Mutating a minibinder against a DUF2808 domain-containing protein

The target is a DUF2808 domain-containing protein from Synechococcales.

Target sequence: MGRTLLLLTAVLWSGHSYAQTAFLDKREFSAKGGLVKVKLGVSHSRQGAVELTVRLKGAGKDDQTPGSILTESVSIVPRAFKIPPNKFRKVLISFEPKVTTRTPYFACVVYQPPVERMDRDGRAGGSMLLATESCSRFWVMP

Starting minibinder sequence: QNPNDTIHIRLRPKDQPDAWVDIVINESSGIPEVIAISFDVELTEKQLKKLAQAAAEVYIEEGFKGAEAKIRKKLAKLAKKYGLELEN

In silico complex, binder last:
Amino acid sequence: MGRTLLLLTAVLWSGHSYAQTAFLDKREFSAKGGLVKVKLGVSHSRQGAVELTVRLKGAGKDDQTPGSILTESVSIVPRAFKIPPNKFRKVLISFEPKVTTRTPYFACVVYQPPVERMDRDGRAGGSMLLATESCSRFWVMP
Amino acid sequence: QNPNDTIHIRLRPKDQPDAWVDIVINESSGIPEVIAISFDVELTEKQLKKLAQAAAEVYIEEGFKGAEAKIRKKLAKLAKKYGLELEN
Repeated sequence: MGRTLLLLTAVLWSGHSYAQTAFLDKREFSAKGGLVKVKLGVSHSRQGAVELTVRLKGAGKDDQTPGSILTESVSIVPRAFKIPPNKFRKVLISFEPKVTTRTPYFACVVYQPPVERMDRDGRAGGSMLLATESCSRFWVMP
Repeated sequence: QNPNDTIHIRLRPKDQPDAWVDIVINESSGIPEVIAISFDVELTEKQLKKLAQAAAEVYIEEGFKGAEAKIRKKLAKLAKKYGLELEN
């Protein structure tokens, strides 16, 4: 029996949970034709179904710094969804970049659980929102 | 509304120039928010949350003005366990 079922079962039984994944198998796109379509794969291995939200971000001050969330002329389908653990969800991002050089963009998946309170001494003394985001960078050629 | 009060700290795997993890603390929404953002780095939920939580704990104790240097120090130690190092 050359299957890895035992290994997979052991990982799941340990209660190991993974953050959401923003997966791109294609990371180079062309702006010729105006419209760029990006297929994003989304999954997680948290315990239980969670709600995830997808964002498209442009560049900030350099190629490795995401800028603002892009919303104008951007279609994300589905933009937000609830997904059980270890299920794959396809998300289509469509937008019309106006680029003159090879330009980076960031496809991001956000998990924001219900408010988590941060206790300093075991009491509810302050509140902060804890969120996690997973991003993949891709490039658009003029 | 508030000014751009943002702490932004980046961590990197040593051998992956196109991968990083950002820890961002933002107060512009009225409630302090800590976001851990991974870019092409696979972390477990526990690891990513631990990074965000460590930053949040320092921030709660020190406040925005005093926190960044101490957060950087704490994250440098914790992130090393995950194969990450602090970027300047």

All structures and binding outcomes described here are computed predictions, not measurements.

Step 1. With p.Glu33Leu, predicted binding comes out far stronger than for the starting design. In the binder's third strand, Glu33 rests against target Leu129, whereas the new leucine only grazes it. The contacts do not explain the gain, though removing a charge beside a hydrophobic residue may help. This variant becomes the incumbent, the design to mutate and compare against.

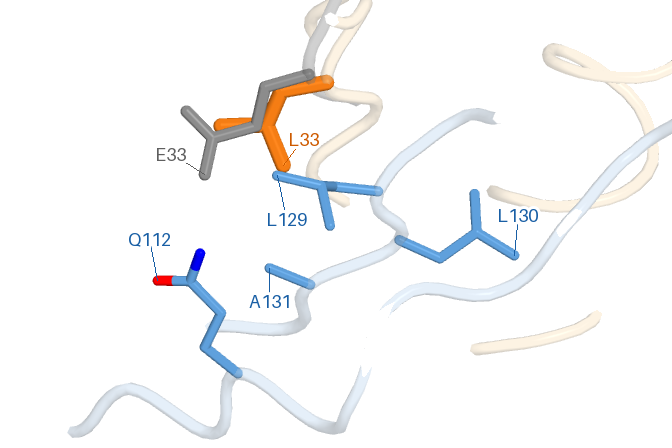
Close-up of p.Glu33Leu, with the old side chain in gray, the new one in orange, and target Gln112, Leu129, Leu130 and Ala131 in blue. These views use one predicted model apiece and draw its polar contacts as dashes; some don't hold up in repeat predictions, and the text doesn't count them.

Step 2. The expectation is that p.Ala36Val + p.Glu42Met strengthens binding. In the third strand, both alanine and valine at 36 merely brush target Ala131. In the following loop, Glu42 has no lasting partner, while methionine lies against target Tyr18. Binder Arg10 and Ser38 also gain contact with target Thr65 and Glu133, respectively. A flexible, nonpolar methionine suits an aromatic ring, but neither mutation can be credited alone. Both are carried forward.

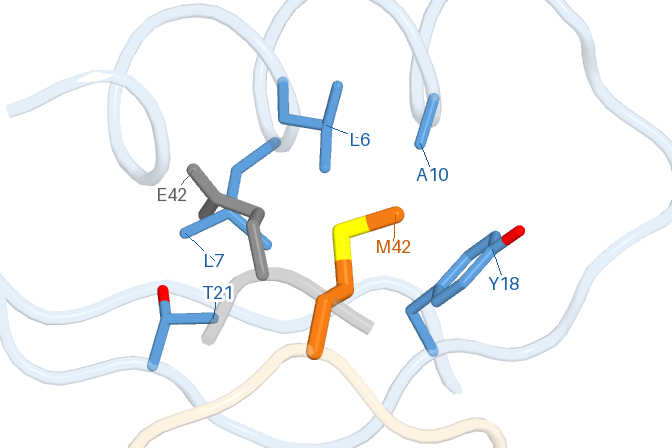
Close-up of p.Glu42Met with target Leu6, Leu7, Ala10, Tyr18 and Thr21.

Step 3. The variant p.Arg12Asn + p.Leu33Gln gives a large loss in predicted affinity. In the incumbent, the binder's loop residue Arg12 lightly touches target Gln64, and the backbone of Leu33 hydrogen-bonds to target Ser127 and Leu129. The variant cannot be placed reliably on the target, so there are no new contacts to read. A polar residue at 33 may be unfavorable, but the arginine is lost too. The incumbent stays.

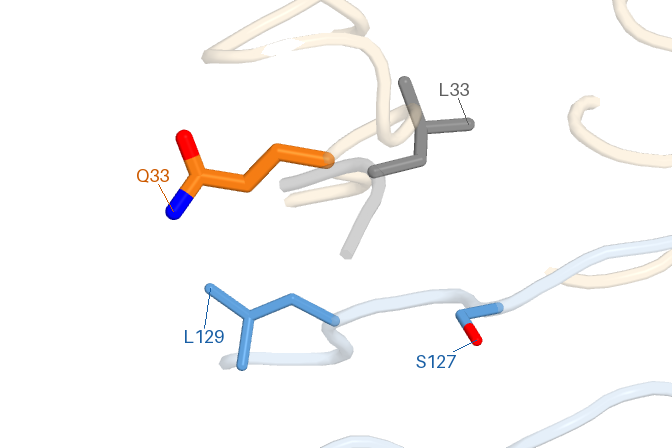
Close-up of p.Leu33Gln with target Ser127 and Leu129.

Step 4. The predicted outcome for p.Leu33Asp, with the incumbent as the point of comparison, is a large loss. Again no trustworthy complex emerges, and this time position 33 alone is responsible. Aspartate is charged and a poor strand former, so it may disrupt the backbone pairing with target Ser127 and Leu129. A preference for a hydrophobic strand residue would fit the glutamate and glutamine results too. Leu33 is retained.

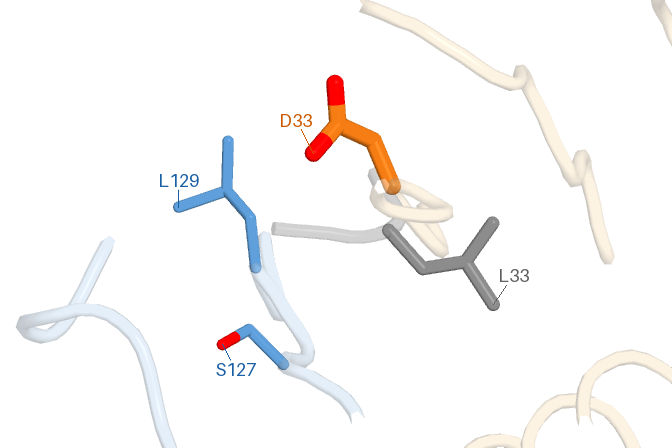
Close-up of p.Leu33Asp with target Ser127 and Leu129.

Step 5. For p.Ala56Trp, predicted binding goes down sharply. Ala56, in the binder's first helix, sits against target Met118. Tryptophan spreads across target Met118, Asp119, Arg120 and Gly125, and hydrogen-bonds to the Gly125 backbone. However, the binder shifts on the target: its Arg10 loses target Asp62 and Thr65, and its Trp20 loses target Cys135. The bulky ring probably gains local contacts at the expense of the overall fit. Alanine stays.

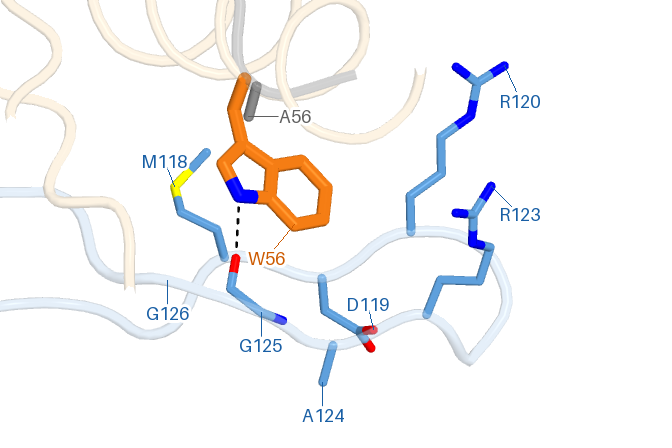
Close-up of p.Ala56Trp with target Met118, Asp119, Arg120 and Gly125, the old binder laid onto the new pose.

Step 6. The binder with p.Arg10Ala + p.Ala56Val is a much weaker predicted hit than the incumbent. Arg10, in the first strand, forms a salt bridge with target Asp62 and a hydrogen bond with target Thr65; alanine supplies neither. Valine at 56 keeps target Met118 and adds Met128, while binder Trp20 loses target Pro66 and Cys135. The missing arginine, added bulk in the helix, or both could be responsible. Neither mutation is kept.

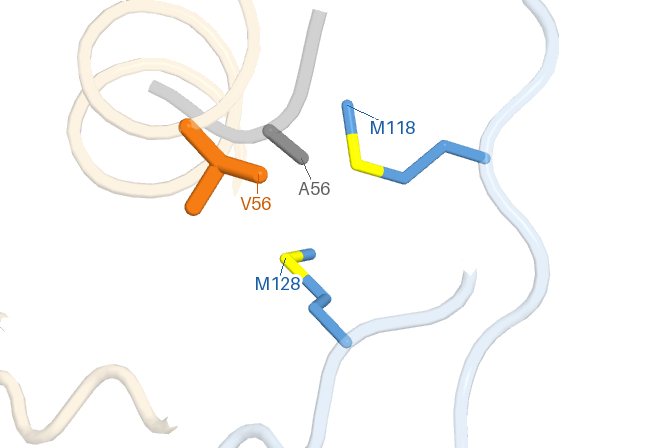
Close-up of p.Ala56Val with target Met118 and Met128.

Step 7. With p.Glu45Asp, predicted binding comes out about equal to the incumbent's. In the binder's first helix, either acid forms a salt bridge with target Arg46 and a backbone hydrogen bond with target Ser17. Binder Thr44 loses touch with target His16, at no evident cost. Side-chain length seems to matter little here when the charge is preserved. Glu45 remains.

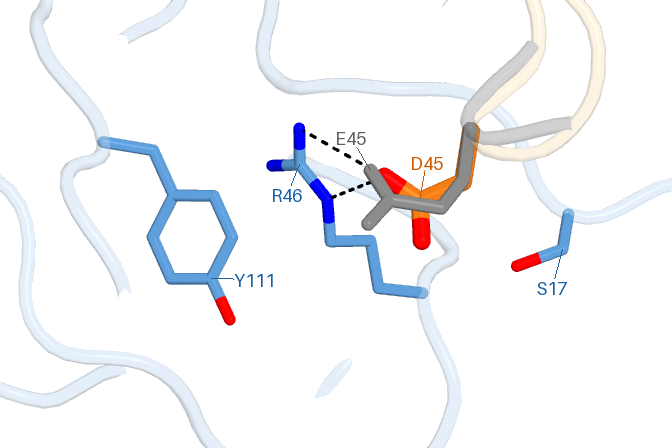
Close-up of p.Glu45Asp with target Ser17, Arg46 and Tyr111.

Step 8. The expectation is that p.Trp20Arg + p.Ile37Leu greatly weakens binding. Trp20, in the second strand, covers target Thr65, Pro66, Phe106 and Cys135. Arginine hydrogen-bonds to target Gln64 and Thr65 but leaves the nonpolar part of that patch. In the third strand, Ile37 touches target Leu130 and pairs with the backbone of Ala131 and Glu133. Leucine only leans on Glu133, and those backbone bonds pass to binder Val36 and Ser38. Losing either the aromatic ring or the strand-favoring isoleucine could explain the drop. The pair is discarded.

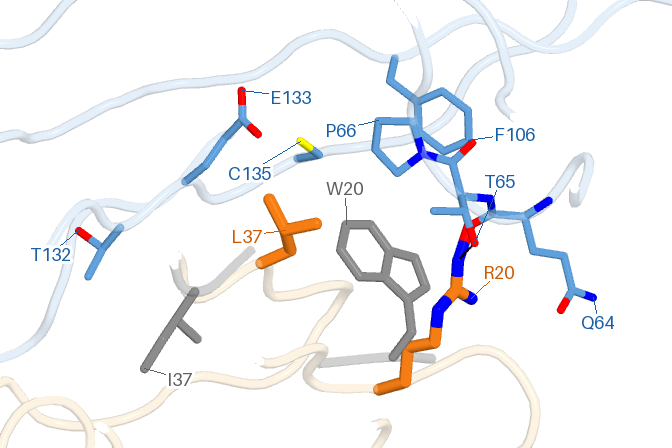
Close-up of p.Trp20Arg + p.Ile37Leu with target Gln64, Thr65, Pro66, Phe106, Glu133 and Cys135.

Step 9. The variant p.Val36Ala + p.Met42Lys gives a large loss in predicted affinity. It restores the starting alanine at 36, where valine skims target Ala131, and puts a charge in place of the methionine beside target Tyr18. The resulting arrangement is too uncertain to interpret. The result agrees with step 2, but again the two positions change together and their effects cannot be separated. Val36 and Met42 stay.

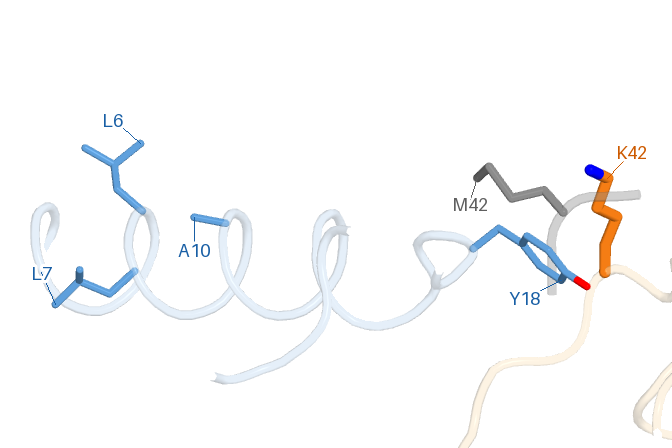
Close-up of p.Met42Lys with target Leu6, Leu7, Ala10 and Tyr18.

Step 10. The predicted outcome for p.Asp18Arg + p.Ile60Met, set against the incumbent, is a large loss. Beforehand, the binder's loop residue Asp18 just reaches target Gln64, and Ile60 in the first helix meets target Met118. Afterward, no dependable binding mode is found. Asp18 pairs with target Arg137 in the starting design, so an arginine here might be repelled, though the methionine could also contribute. The incumbent is unchanged.

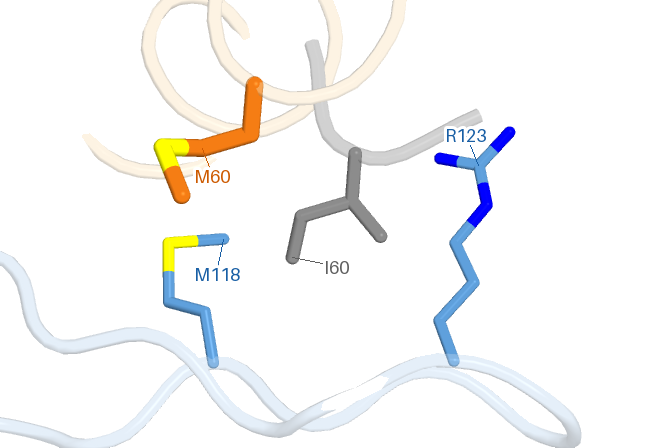
Close-up of p.Ile60Met with target Met118 and Arg123.

Step 11. For p.Ser38Leu, predicted binding goes up. Ser38, in the third strand, touches and hydrogen-bonds to target Glu133. With leucine, this position instead pairs backbone to backbone with target Glu133 and Cys135. Binder Asp18 gains a salt bridge with target Arg137, and binder Arg10 trades target Asp62 and Thr65 for the Gln64 backbone. Since leucine's own bonds come from its backbone, it probably helps indirectly, by settling the strand along the target. This variant is the new incumbent.

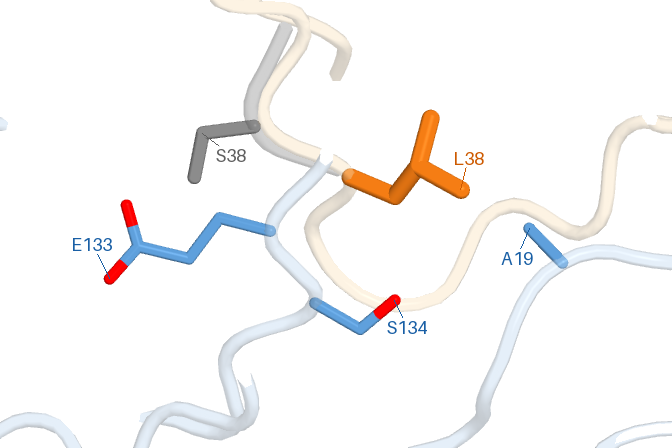
Close-up of p.Ser38Leu with target Ala19, Glu133 and Ser134, the old binder laid onto the new pose.

Step 12. The binder with p.Gln53Phe is a predicted hit comparable to the incumbent. Gln53, in the first helix, touches target Met118 and hydrogen-bonds to the backbone of target Asp119. Phenylalanine gives up that bond and lies against both Met118 and Met128, while binder Ala56 loses Met118. Aromatic rings suit methionine, but the gains and losses appear to cancel. Gln53 is retained.

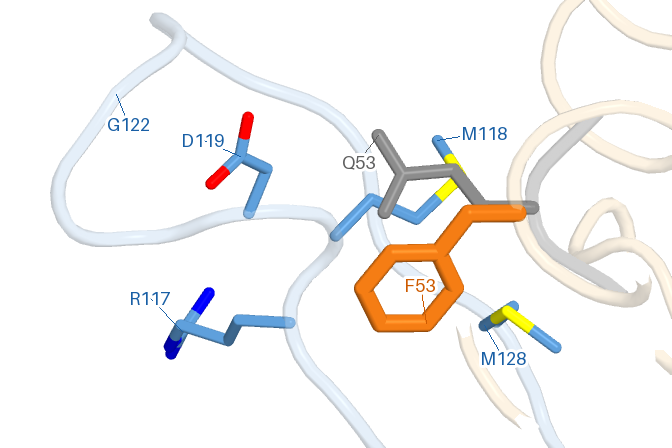
Close-up of p.Gln53Phe with target Met118, Asp119 and Met128.

Step 13. With p.Trp20Tyr, predicted binding comes out level with the incumbent's. Binder Trp20 now rests on target Gln64 and Phe106. Tyrosine loses Phe106 but stays against Gln64 and hydrogen-bonds to its backbone, which may compensate. A smaller aromatic residue thus seems sufficient, although the mutation is not adopted.

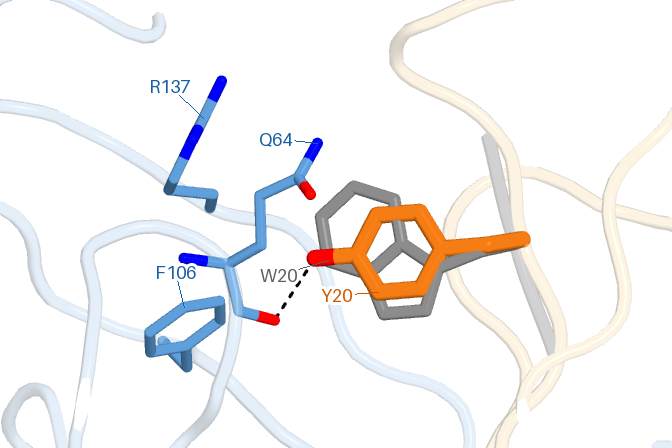
Close-up of p.Trp20Tyr with target Gln64, Phe106 and Arg137.

Step 14. The expectation is that p.Ile35Val leaves binding essentially unchanged. Both residues sit against target Ala131 from the binder's third strand. Both are also hydrophobic and beta-branched, a shape that favors strands, so isoleucine's extra carbon appears dispensable. The incumbent keeps Ile35.

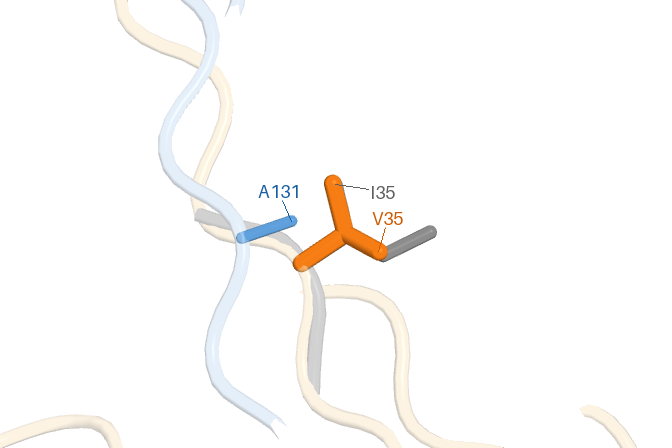
Close-up of p.Ile35Val with target Ala131.

Step 15. The variant p.Gln53Tyr gives parity in predicted affinity. Like phenylalanine, tyrosine touches target Met118 and Met128 and loses the bond to Asp119, but it adds a hydrogen bond to target Glu116. Binder Val34 gains contact with Met128 as binder Ala52 loses it. This helix position seems able to exchange one set of contacts for another without net benefit. Glutamine stays.

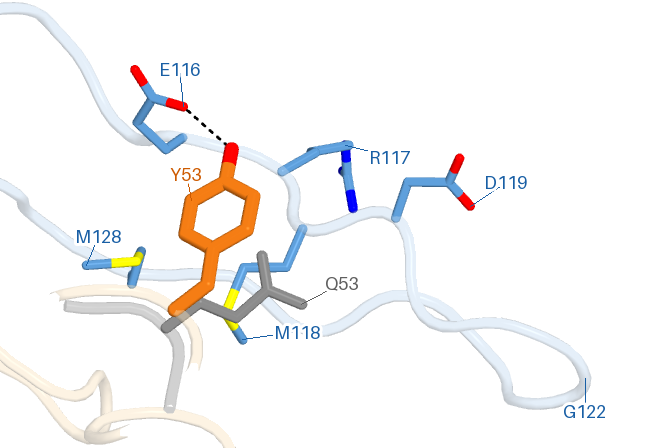
Close-up of p.Gln53Tyr with target Glu116, Met118, Asp119 and Met128.

Step 16. The predicted outcome for p.Pro17Lys, compared with the incumbent, is a wash. This binder loop position hydrogen-bonds to target Gln64 through its backbone with either residue, which probably explains why such different side chains perform alike. Pro17 is retained.

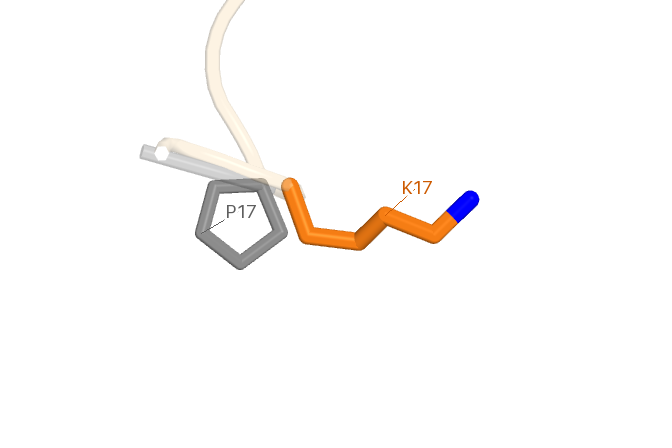
Close-up of p.Pro17Lys, with no target residue close enough to be drawn.

Step 17. For p.Ile60Val, predicted binding stays put. In this incumbent, Ile60 of the first helix makes only glancing contact with target Met118 and Gly125, and valine still brushes Met118. Trimming such a peripheral side chain apparently costs little. The mutation is not carried forward.

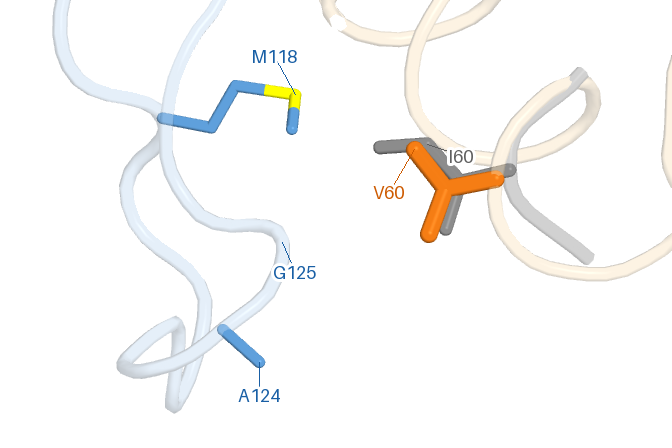
Close-up of p.Ile60Val with target Met118, Ala124 and Gly125.

The best design overall comes from step 11 and carries p.Glu33Leu + p.Ala36Val + p.Ser38Leu + p.Glu42Met. It is predicted to bind far more strongly than the starting design, and its interface is modelled with confidence.

Final minibinder sequence: QNPNDTIHIRLRPKDQPDAWVDIVINESSGIPLVIVILFDVMLTEKQLKKLAQAAAEVYIEEGFKGAEAKIRKKLAKLAKKYGLELEN

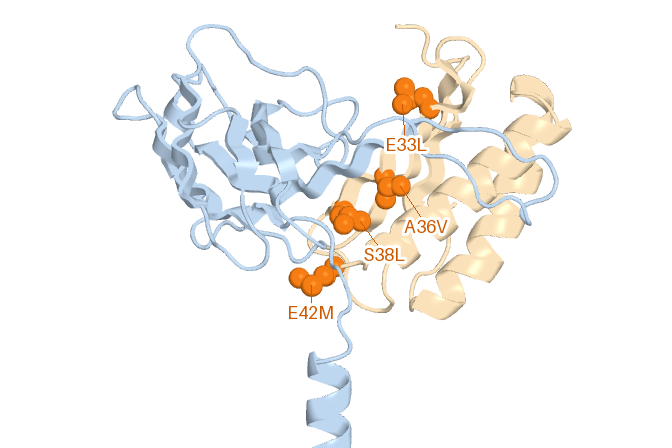
The whole final complex, with the target in pale blue, the binder in pale orange, and side chains that differ from the start as orange spheres.

Above all, the predictions favor a hydrophobic binder strand paired with the target strand from Leu129 to Cys135. Binder Pro32, Val34, Val36 and Leu38 supply the backbone hydrogen bonds, while Leu33, Ile35 and Ile37 add side-chain contacts and Phe39 covers target Pro66, Phe106 and Cys135. Leucine at 33 and at 38 each helps individually, and valine serves as well as isoleucine at 35. Valine at 36 and methionine at 42, the latter beside target Tyr18 and Thr21, are supported only as a pair.

Around that strand, the predictions favor an aromatic residue at binder position 20 near target Gln64, an acid of either length at 45 facing target Arg46, and a small residue at 56 against target Met118. Binder Asp18, Asp40 and Lys49 make further modelled salt bridges with target Arg137, Arg27 and Glu116, respectively, though none is tested alone. Binder positions 17, 53 and 60 accept lysine, phenylalanine or tyrosine, and valine, respectively, without predicted gain.

The clearest things to avoid are an acid at binder position 33 and tryptophan at 56. Removing the arginine at 10 or 12, or introducing a positive charge at 18, 20 or 42, also accompanies large predicted losses, but only alongside a second mutation, so those warnings are less certain.